Client: My target is a DUF2478 domain-containing protein from Aliiroseovarius crassostreae. The site consists mainly of helices and loops, together with the start of the chain.

The target sequence is: MKLAYVIAPGRGKTNELLAGVADALGERGLRLAGTVQLDTERAEEFHCDMDVLVLPDGPKIRISQYLGANARGCKLNPEALEMAVAATETQITKGADLLIVNKFGKQEAEGRGFRHAVGEALSRDIPAIIGVAGTTVDAFLDYVGDAEELPPEPDALLSWALEATGQTK

My starting minibinder, 77 residues long, is: QNYTRRERLMKLEVAYHMVMDQYKDMGSGRVSGEPAQEMLAPLLEGFEAAARLQQTEDEKQRARDDLAEIEAAAAAQ

A model of the two together, with the target as the first chain:
């Protein structure tokens, strides 16, 4: 069982990298668990669209909420995040070839979100690749002990994922 | 099976934190009652299995230190 993480400048790069791994392994028929974040550019600067696709085939869940005039900016919707977590934990129990977690961030550092799903997958010898926020990398490493840091490059992540899932010749 | 040193450390730390997270959640009231107590047995079994994987003296000492923290957390309940 192998564990890797990536820290990339900005969430858009990390999301793109992990979605690429999910697409490539999905085309090979592997069973994936976890989430990839779906990013789209928006014309409205106050709109906040953090959507995750629960692997392998959905659902798509909006994990953000816009608080309107009474609050400013984008806020995580904890109930929506926990729906994505529950679906992910179900897939881990059914069996998965790879776990992809798009972000191990503040929720996970505080004992919530995907923290338990990561632990459960590793206990089951399911390899994982985790997007980690720079502000929470120390909490991540404390939780898992040690892990392989990958450069934020498509070839590096894909090569690692193919090897970790036994897809290399 | 044949885990690397990194993999043995990872299994130990994850198993330890899953136990400690359960005690933290019980202490804060996030989980309670018989269902919370019933979750402890499989978590402790998972930690014990991870501790048995450790091979070097440094690894075994880390497992003993982790067990001491678990026992302290249990006593504080």
């Amino acid at each position: 069982m192998k564990l890797a993480y990536v820290i990339a400048p900005g969430r858009g790069k990390t999301n793109e990298l992990l979605a690429g791994v999910a697409d490539a392994l999905g085309e090979r028929g592997l069973r994936l668990a976890g989430t990839v974040q779906l990013d789209t550019e928006r014309a409205e600067e106050f709109h906040c669209d953090m959507d995750v696709l629960v692997l392998p085939d959905g659902p798509k869940i909006r994990i953000s909420q816009y608080l309107g005039a009474n609050a400013r900016g984008c806020k995580l919707n904890p109930e929506a995040l926990e729906m994505a977590v529950a679906a992910t934990e179900t897939q881990i129990t059914k069996g998965a070839d790879l776990l992809i977690v798009n972000k191990f961030g503040k929720q996970e550092a505080e004992g919530r979100g995907f923290r338990h799903a990561v632990g459960e997958a590793l206990s089951r010898d399911i390899p994982a690749i985790i997007g980690v926020a720079g502000t929470t990398v120390d909490a991540f490493l404390d939780y898992v002990g040690d892990a392989e840091e990958l450069p934020p490059e498509p070839d590096a992540l894909l090569s690692w994922a193919l090897e970790a899932t036994g897809q290399t010749k | 099976q044949n885990y690397t040193r990194r993999e043995r450390l990872m299994k130990l730390e994850v198993a330890y934190h899953m136990v400690m997270d359960q005690y933290k959640d019980m202490g804060s009231g996030r989980v309670s009652g018989e269902p919370a107590q019933e979750m402890l047995a499989p978590l402790l079994e998972g930690f014990e299995a991870a501790a048995r994987l450790q091979q070097t003296e440094d690894e075994k000492q880390r497992a003993r230190d982790d067990l001491a923290e678990i026992e302290a957390a249990a006593a504080a309940q």

How do they meet?

Consultant: The binder's first helix runs from the target's M1 and acidic D125 and D146, across its nonpolar L122 and V144, to its R115. Every structure and binding outcome here is a computer prediction, with nothing measured.

Client: The first candidate makes the binder edits L9→N and V14→F. What happens?

Consultant: L9 rests on the target's G145, and V14 on its G119 and V144. Predicted affinity is far lower, and no reliable pose emerges. Phenylalanine may be too bulky for valine's place, though losing the leucine could also matter.

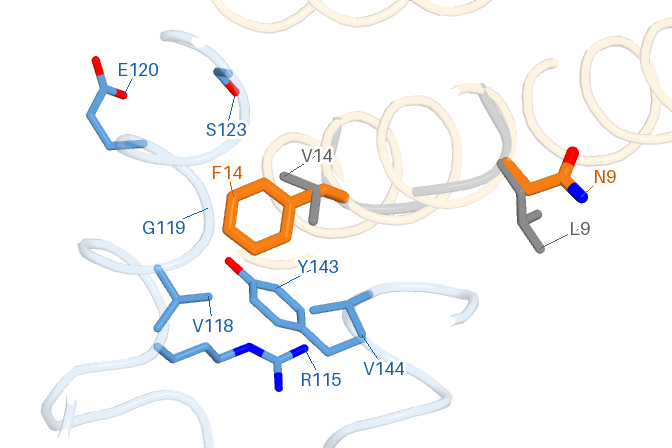
V14→F and L9→N are overlaid on the earlier pose, with old side chains gray, new ones orange, and target residues including G119 and V144 blue. Only one of the repeated predictions is pictured each time, with dashes for its possible hydrogen bonds; the text follows the consensus of the predictions, so the two can differ.

Client: What about R6→Q, E7→K and E13→L, again from the start?

Consultant: All sit in the first helix. R6 forms a salt bridge with target D146, E7 hydrogen-bonds to the backbone of target M1, and E13 lies against target V144 and G145. Computed binding goes down sharply, leaving the binder's placement uncertain. Disrupted polar contacts are a plausible cause, but no single edit can be blamed.

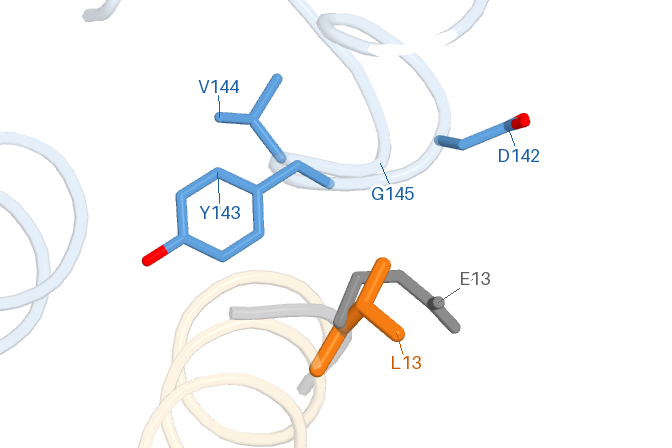
E13→L is shown beside target V144 and G145.

Client: And E13→H with M39→E and A49→R?

Consultant: E13 touches target V144 and G145, while M39 and A49, in the second helix, have no lasting contact. The predicted effect is positive, and this becomes the running best. H13 keeps the same partners, E39 and R49 stay off the target, and binder R6 stops touching target A147. These contacts don't explain the gain.

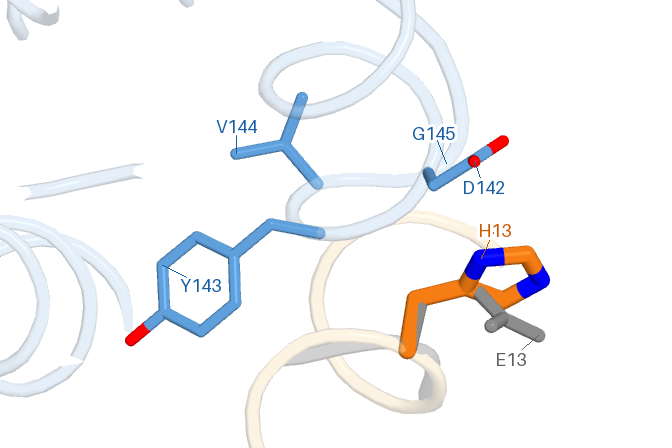
E13→H appears with target residues D142 through G145.

Client: Building on that, what do H17→N and K24→R do?

Consultant: Further along the first helix, H17 hydrogen-bonds to the target's D142 backbone and leans on its Y143. K24 has no regular partner. The modelled interaction gets much stronger, so both edits carry forward. N17 keeps those contacts and also bonds to the backbone of target Y143, suggesting that its compact amide suits this spot. R24 sits near target R115, an apparently unhelpful like-charge pairing, but its contribution can't be separated.

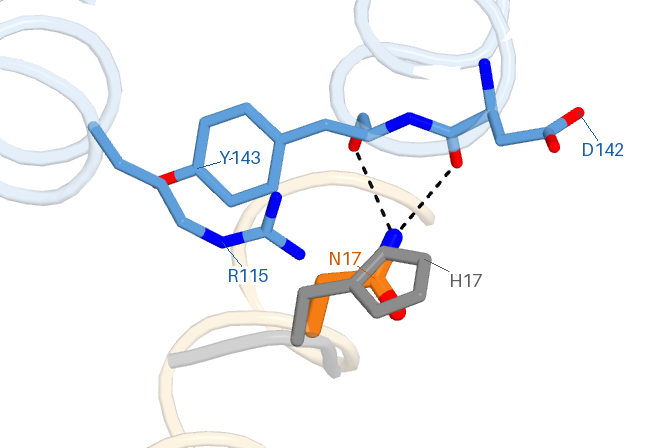
H17→N is drawn with target R115, D142 and Y143.

Client: How about D21→E and R24→D?

Consultant: D21, also in the first helix, makes a salt bridge to target R115, with R24 nearby. Predicted affinity is much lower, with no dependable pose. Acids might seem well matched to an arginine, but glutamate's extra length may spoil the bridge, or R24 may offer something its contacts don't reveal.

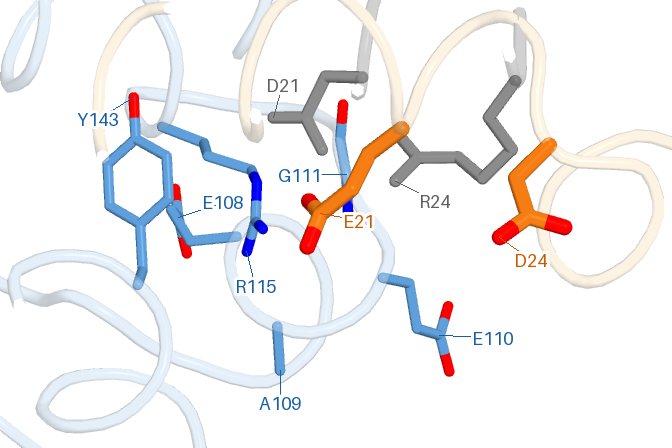
D21→E and R24→D are laid onto the earlier pose near target E110, G111 and R115.

Client: Suppose the edits are R24→N and L43→Y.

Consultant: R24 neighbours target R115, and L43, in the second helix, just grazes target H116. This pair is expected to hurt badly. Neither new residue holds a contact, although binder M10 gains target L3, binder M26 gains target E110 and G111, and binder R30 loses its like-charge approach to target R112. Those shifts look favorable, so they leave the loss unexplained.

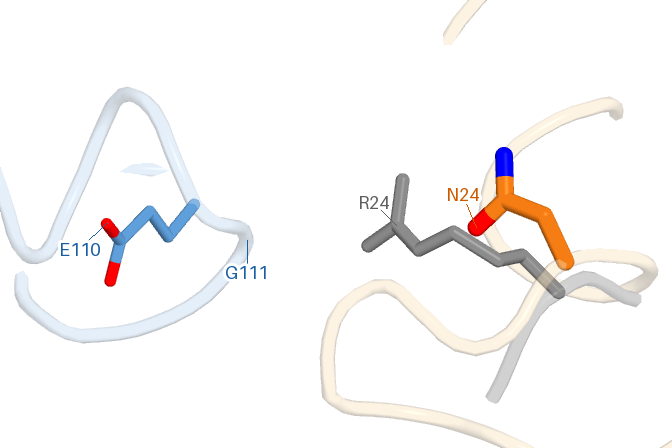
R24→N is shown with target E110 and G111.

Client: What do the predictions say about K11→R with G46→I?

Consultant: K11, in the first helix, bridges to target D125 and hydrogen-bonds to the backbone of target L122. G46, in the second, has no stable contact. Computed binding goes up, making this the running best. R11 keeps lysine's interactions, and I46 reaches target S123. Binder R6 adds a bridge to target E148 and a bond to the A147 backbone, while binder E7 shifts its backbone bond from target M1 to K2. Some packing on target G119 and H116 disappears. The added contacts may outweigh that, though neither edit is isolated.

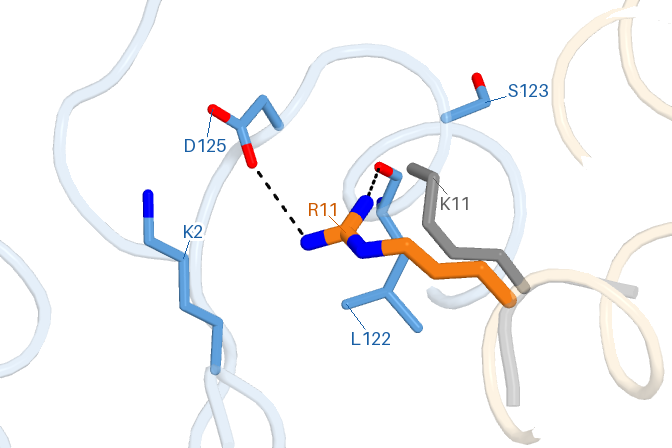
K11→R appears among target K2, L122, S123 and D125.

Client: From there, what follows from E7→D and I46→S?

Consultant: E7 lies against target M1 and K2, bonding to the latter's backbone, and I46 touches target S123. The modelled interaction gets much weaker. D7 bonds to the target's M1 backbone instead, and S46 loses touch. Binder R6 also gives up its new links, and binder Y3 its hydrogen bond to target D125. The shorter side chains may lack the reach to maintain that arrangement.

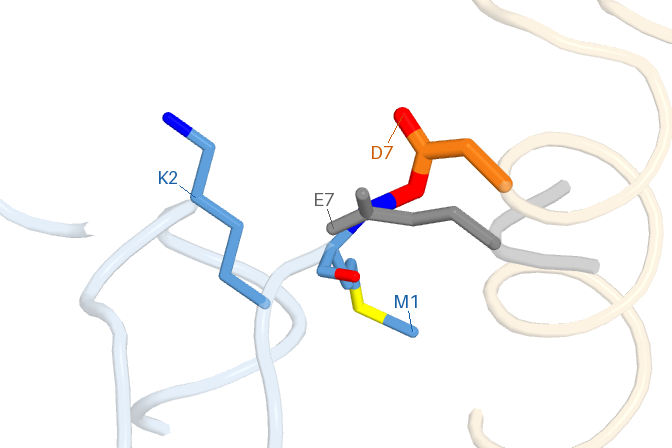
E7→D is drawn beside target M1 and K2.

Client: And D21→E paired with R24→T?

Consultant: D21 still bridges to target R115, close to R24. The predicted effect is strongly negative, and the binder finds no clear seat. Threonine is neutral, so an acid at binder position 24 isn't needed for such a drop. Lengthening D21 and removing R24 both remain suspects.

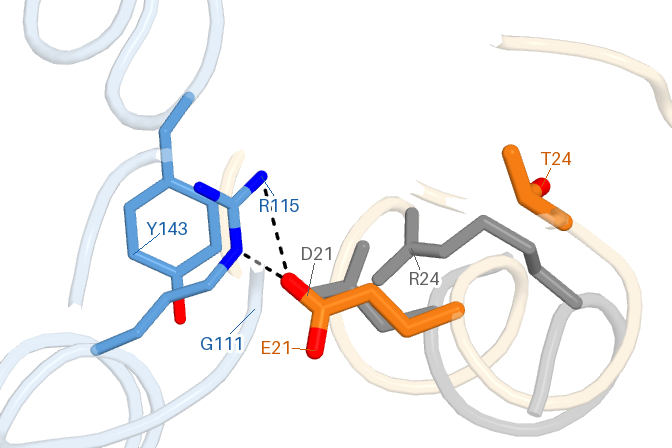
D21→E and R24→T appear with target G111, R115 and Y143.

Client: How does a candidate with R6→E and M10→Q fare?

Consultant: R6 bridges to target D146 and E148, bonds to its A147 backbone and touches its M1. M10, a helical turn away, nestles among target M1, L3 and L122. Predicted affinity is lower than for the running best. E6 has no lasting partner, while Q10 keeps target M1 and bonds to the target backbone at V144 and D146. Those bonds probably don't repay the lost salt bridges and nonpolar packing.

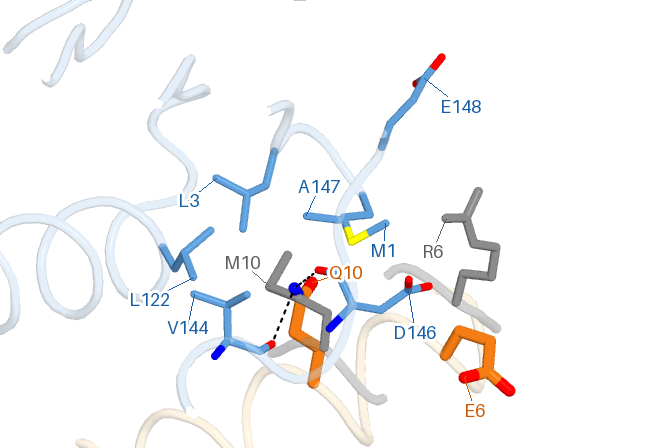
M10→Q and R6→E are shown with target residues including M1, L3, L122, D146 and E148.

Client: What about E7→K, R24→P and R30→I together?

Consultant: E7 contacts target M1 and K2, R24 is near target R115, and R30, in a binder loop, lies against target R112 despite their like charges. Computed binding goes down steeply, with no trustworthy pose. Proline may distort the first helix, and either other edit could add to the loss.

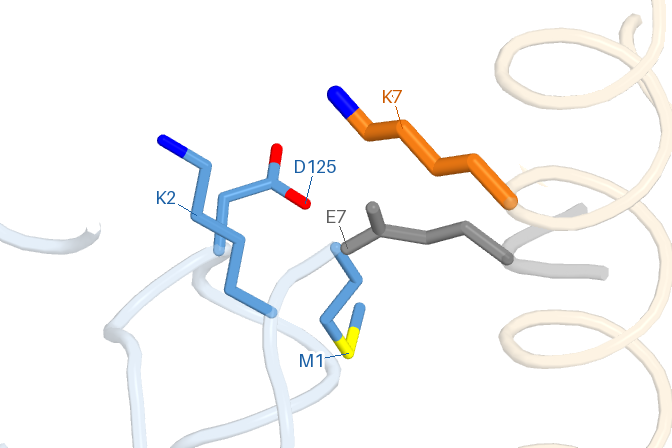
E7→K is drawn near target M1, K2 and D125.

Client: What if R11→D comes with R30→K?

Consultant: R11 holds target D125 and the L122 backbone, while R30 rests on target R112. These edits are expected to hurt a great deal. D11 trades its predecessor's links for a salt bridge to target K2, and K30 only brushes target G111 and R112. Binder M10 also loses target L122, and binder R6 its bridge to target E148. An acid facing target D125 plausibly unsettles this region.

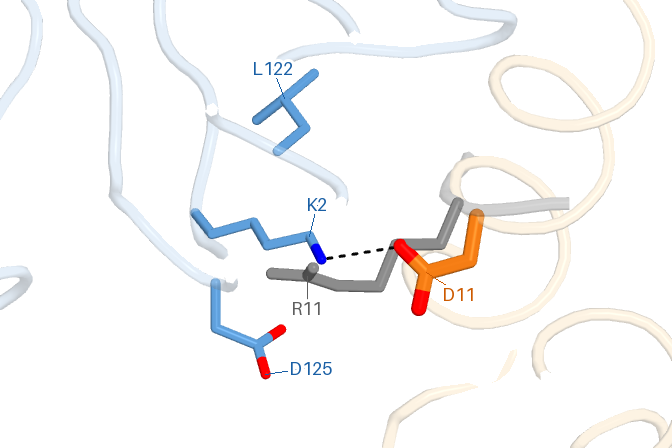
R11→D appears beside target K2, L122 and D125.

Client: And R11→E with N17→W?

Consultant: R11 engages target D125 and L122, and N17 bonds to the target backbone at D142 and Y143. The modelled interaction gets far weaker, and the pose is unresolved. Glutamate may repel target D125, while bulky tryptophan is unlikely to reproduce asparagine's hydrogen bonds.

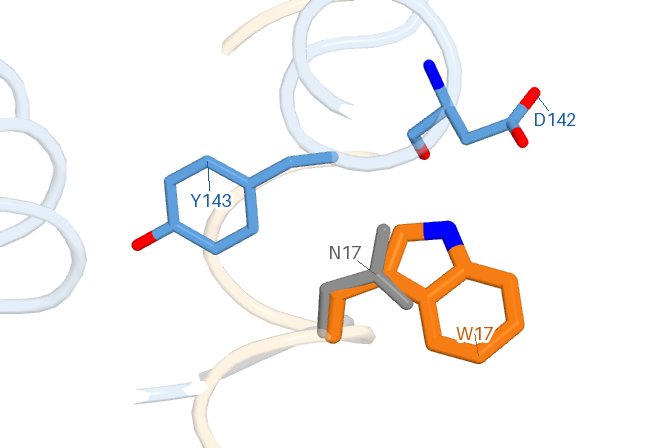
N17→W is superimposed on the earlier pose by target D142 and Y143.

Client: What comes of V14→R and R30→A?

Consultant: V14 now sits against target L122 and V144, and R30 against target R112. Predicted affinity is far lower, without a credible bound arrangement. As with phenylalanine earlier, a large side chain may not fit at binder position 14, and this one brings charge to a nonpolar patch. Both candidates carry another edit, however.

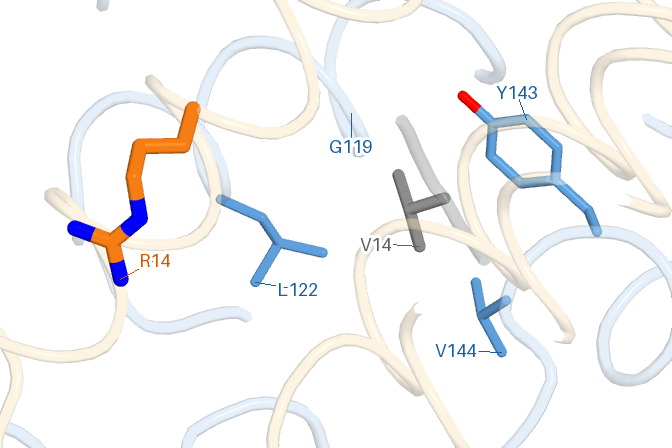
V14→R is placed on the earlier pose among target G119, L122, Y143 and V144.

Client: How about R6→E with E7→N?

Consultant: R6 pairs with the target's acidic D146 and E148, and E7 bonds to its K2 backbone. The predicted effect is negative. E6 merely touches target M1, and N7 touches target K2 without the hydrogen bond, although binder R11 gains contact with target S123. Both candidates containing R6→E lose ground, which suggests that the acidic loop prefers a positive partner.

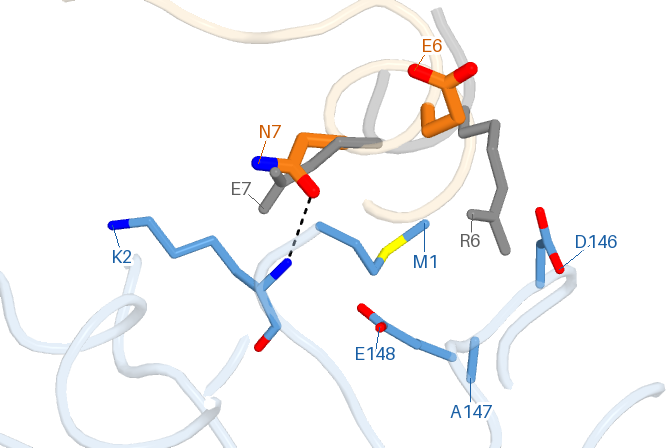
R6→E and E7→N are shown with target M1, K2, D146 and E148.

Client: What do R30→P and I46→M give?

Consultant: R30 leans on target R112, and I46 on target S123. Computed binding goes down a long way, and the placement is too uncertain to assign contacts. Proline might restrict the binder's loop, or flexible methionine might pack less well than branched isoleucine.

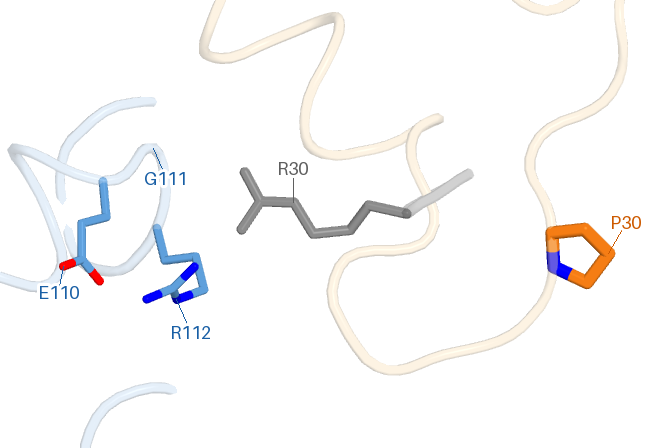
R30→P is overlaid on the earlier pose near target E110, G111 and R112.

Client: And R6→K with D21→E?

Consultant: R6 bridges to target D146 and E148 and bonds to its A147 backbone, while D21 bridges to target R115. The pair is expected to hurt severely, and no convincing pose results. Both charges are preserved, so geometry probably matters: lysine lacks arginine's broad hydrogen-bonding head, and glutamate is longer than aspartate.

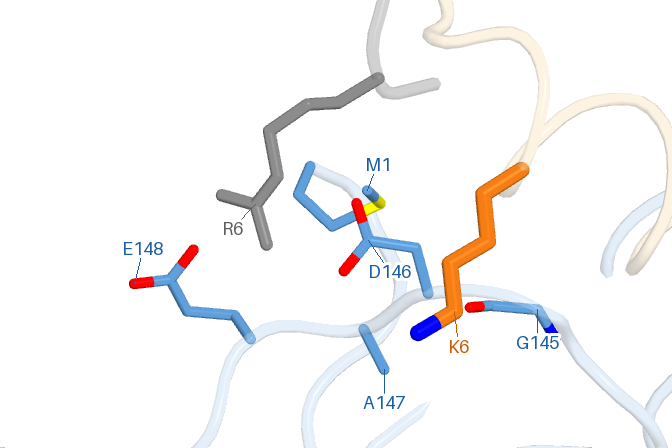
R6→K is laid onto the earlier pose beside target M1, D146, A147 and E148.

Client: Which design is best overall?

Consultant: The one carrying K11→R, E13→H, H17→N, K24→R, M39→E, G46→I and A49→R. Its predicted affinity is far higher than the starting design's, and its interface is modelled with confidence.

Its sequence is: QNYTRRERLMRLHVAYNMVMDQYRDMGSGRVSGEPAQEELAPLLEIFERAARLQQTEDEKQRARDDLAEIEAAAAAQ

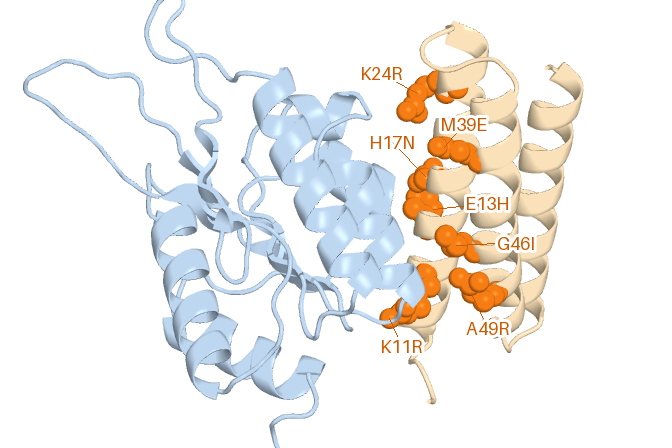
The whole final complex shows the target in pale blue and the binder in pale orange, with side chains that differ from the start as orange spheres.

Client: So what does this target want from a binder?

Consultant: The predictions favor a helix with a nonpolar centre flanked by matched charges, though grouped edits make each preference an inference. Binder M10 and a compact V14 cover the target's M1, L3, L122 and V144. On one side, binder R6 meets target D146 and E148, binder R11 and Y3 meet target D125, and binder E7 reaches the target's K2 backbone. On the other, binder H13 and N17 hydrogen-bond to the target backbone around D142, and the binder's short D21 pairs with target R115. The second helix adds nonpolar I46 against target S123.

They also favor keeping binder R24 and R30, despite their positive neighbours on the target. On the binder, they disfavor acids at 6 and 11, a polar residue at 10, bulk at 14 and 17, shorter side chains at 7 and 46, proline at 24 or 30, and glutamate at 21.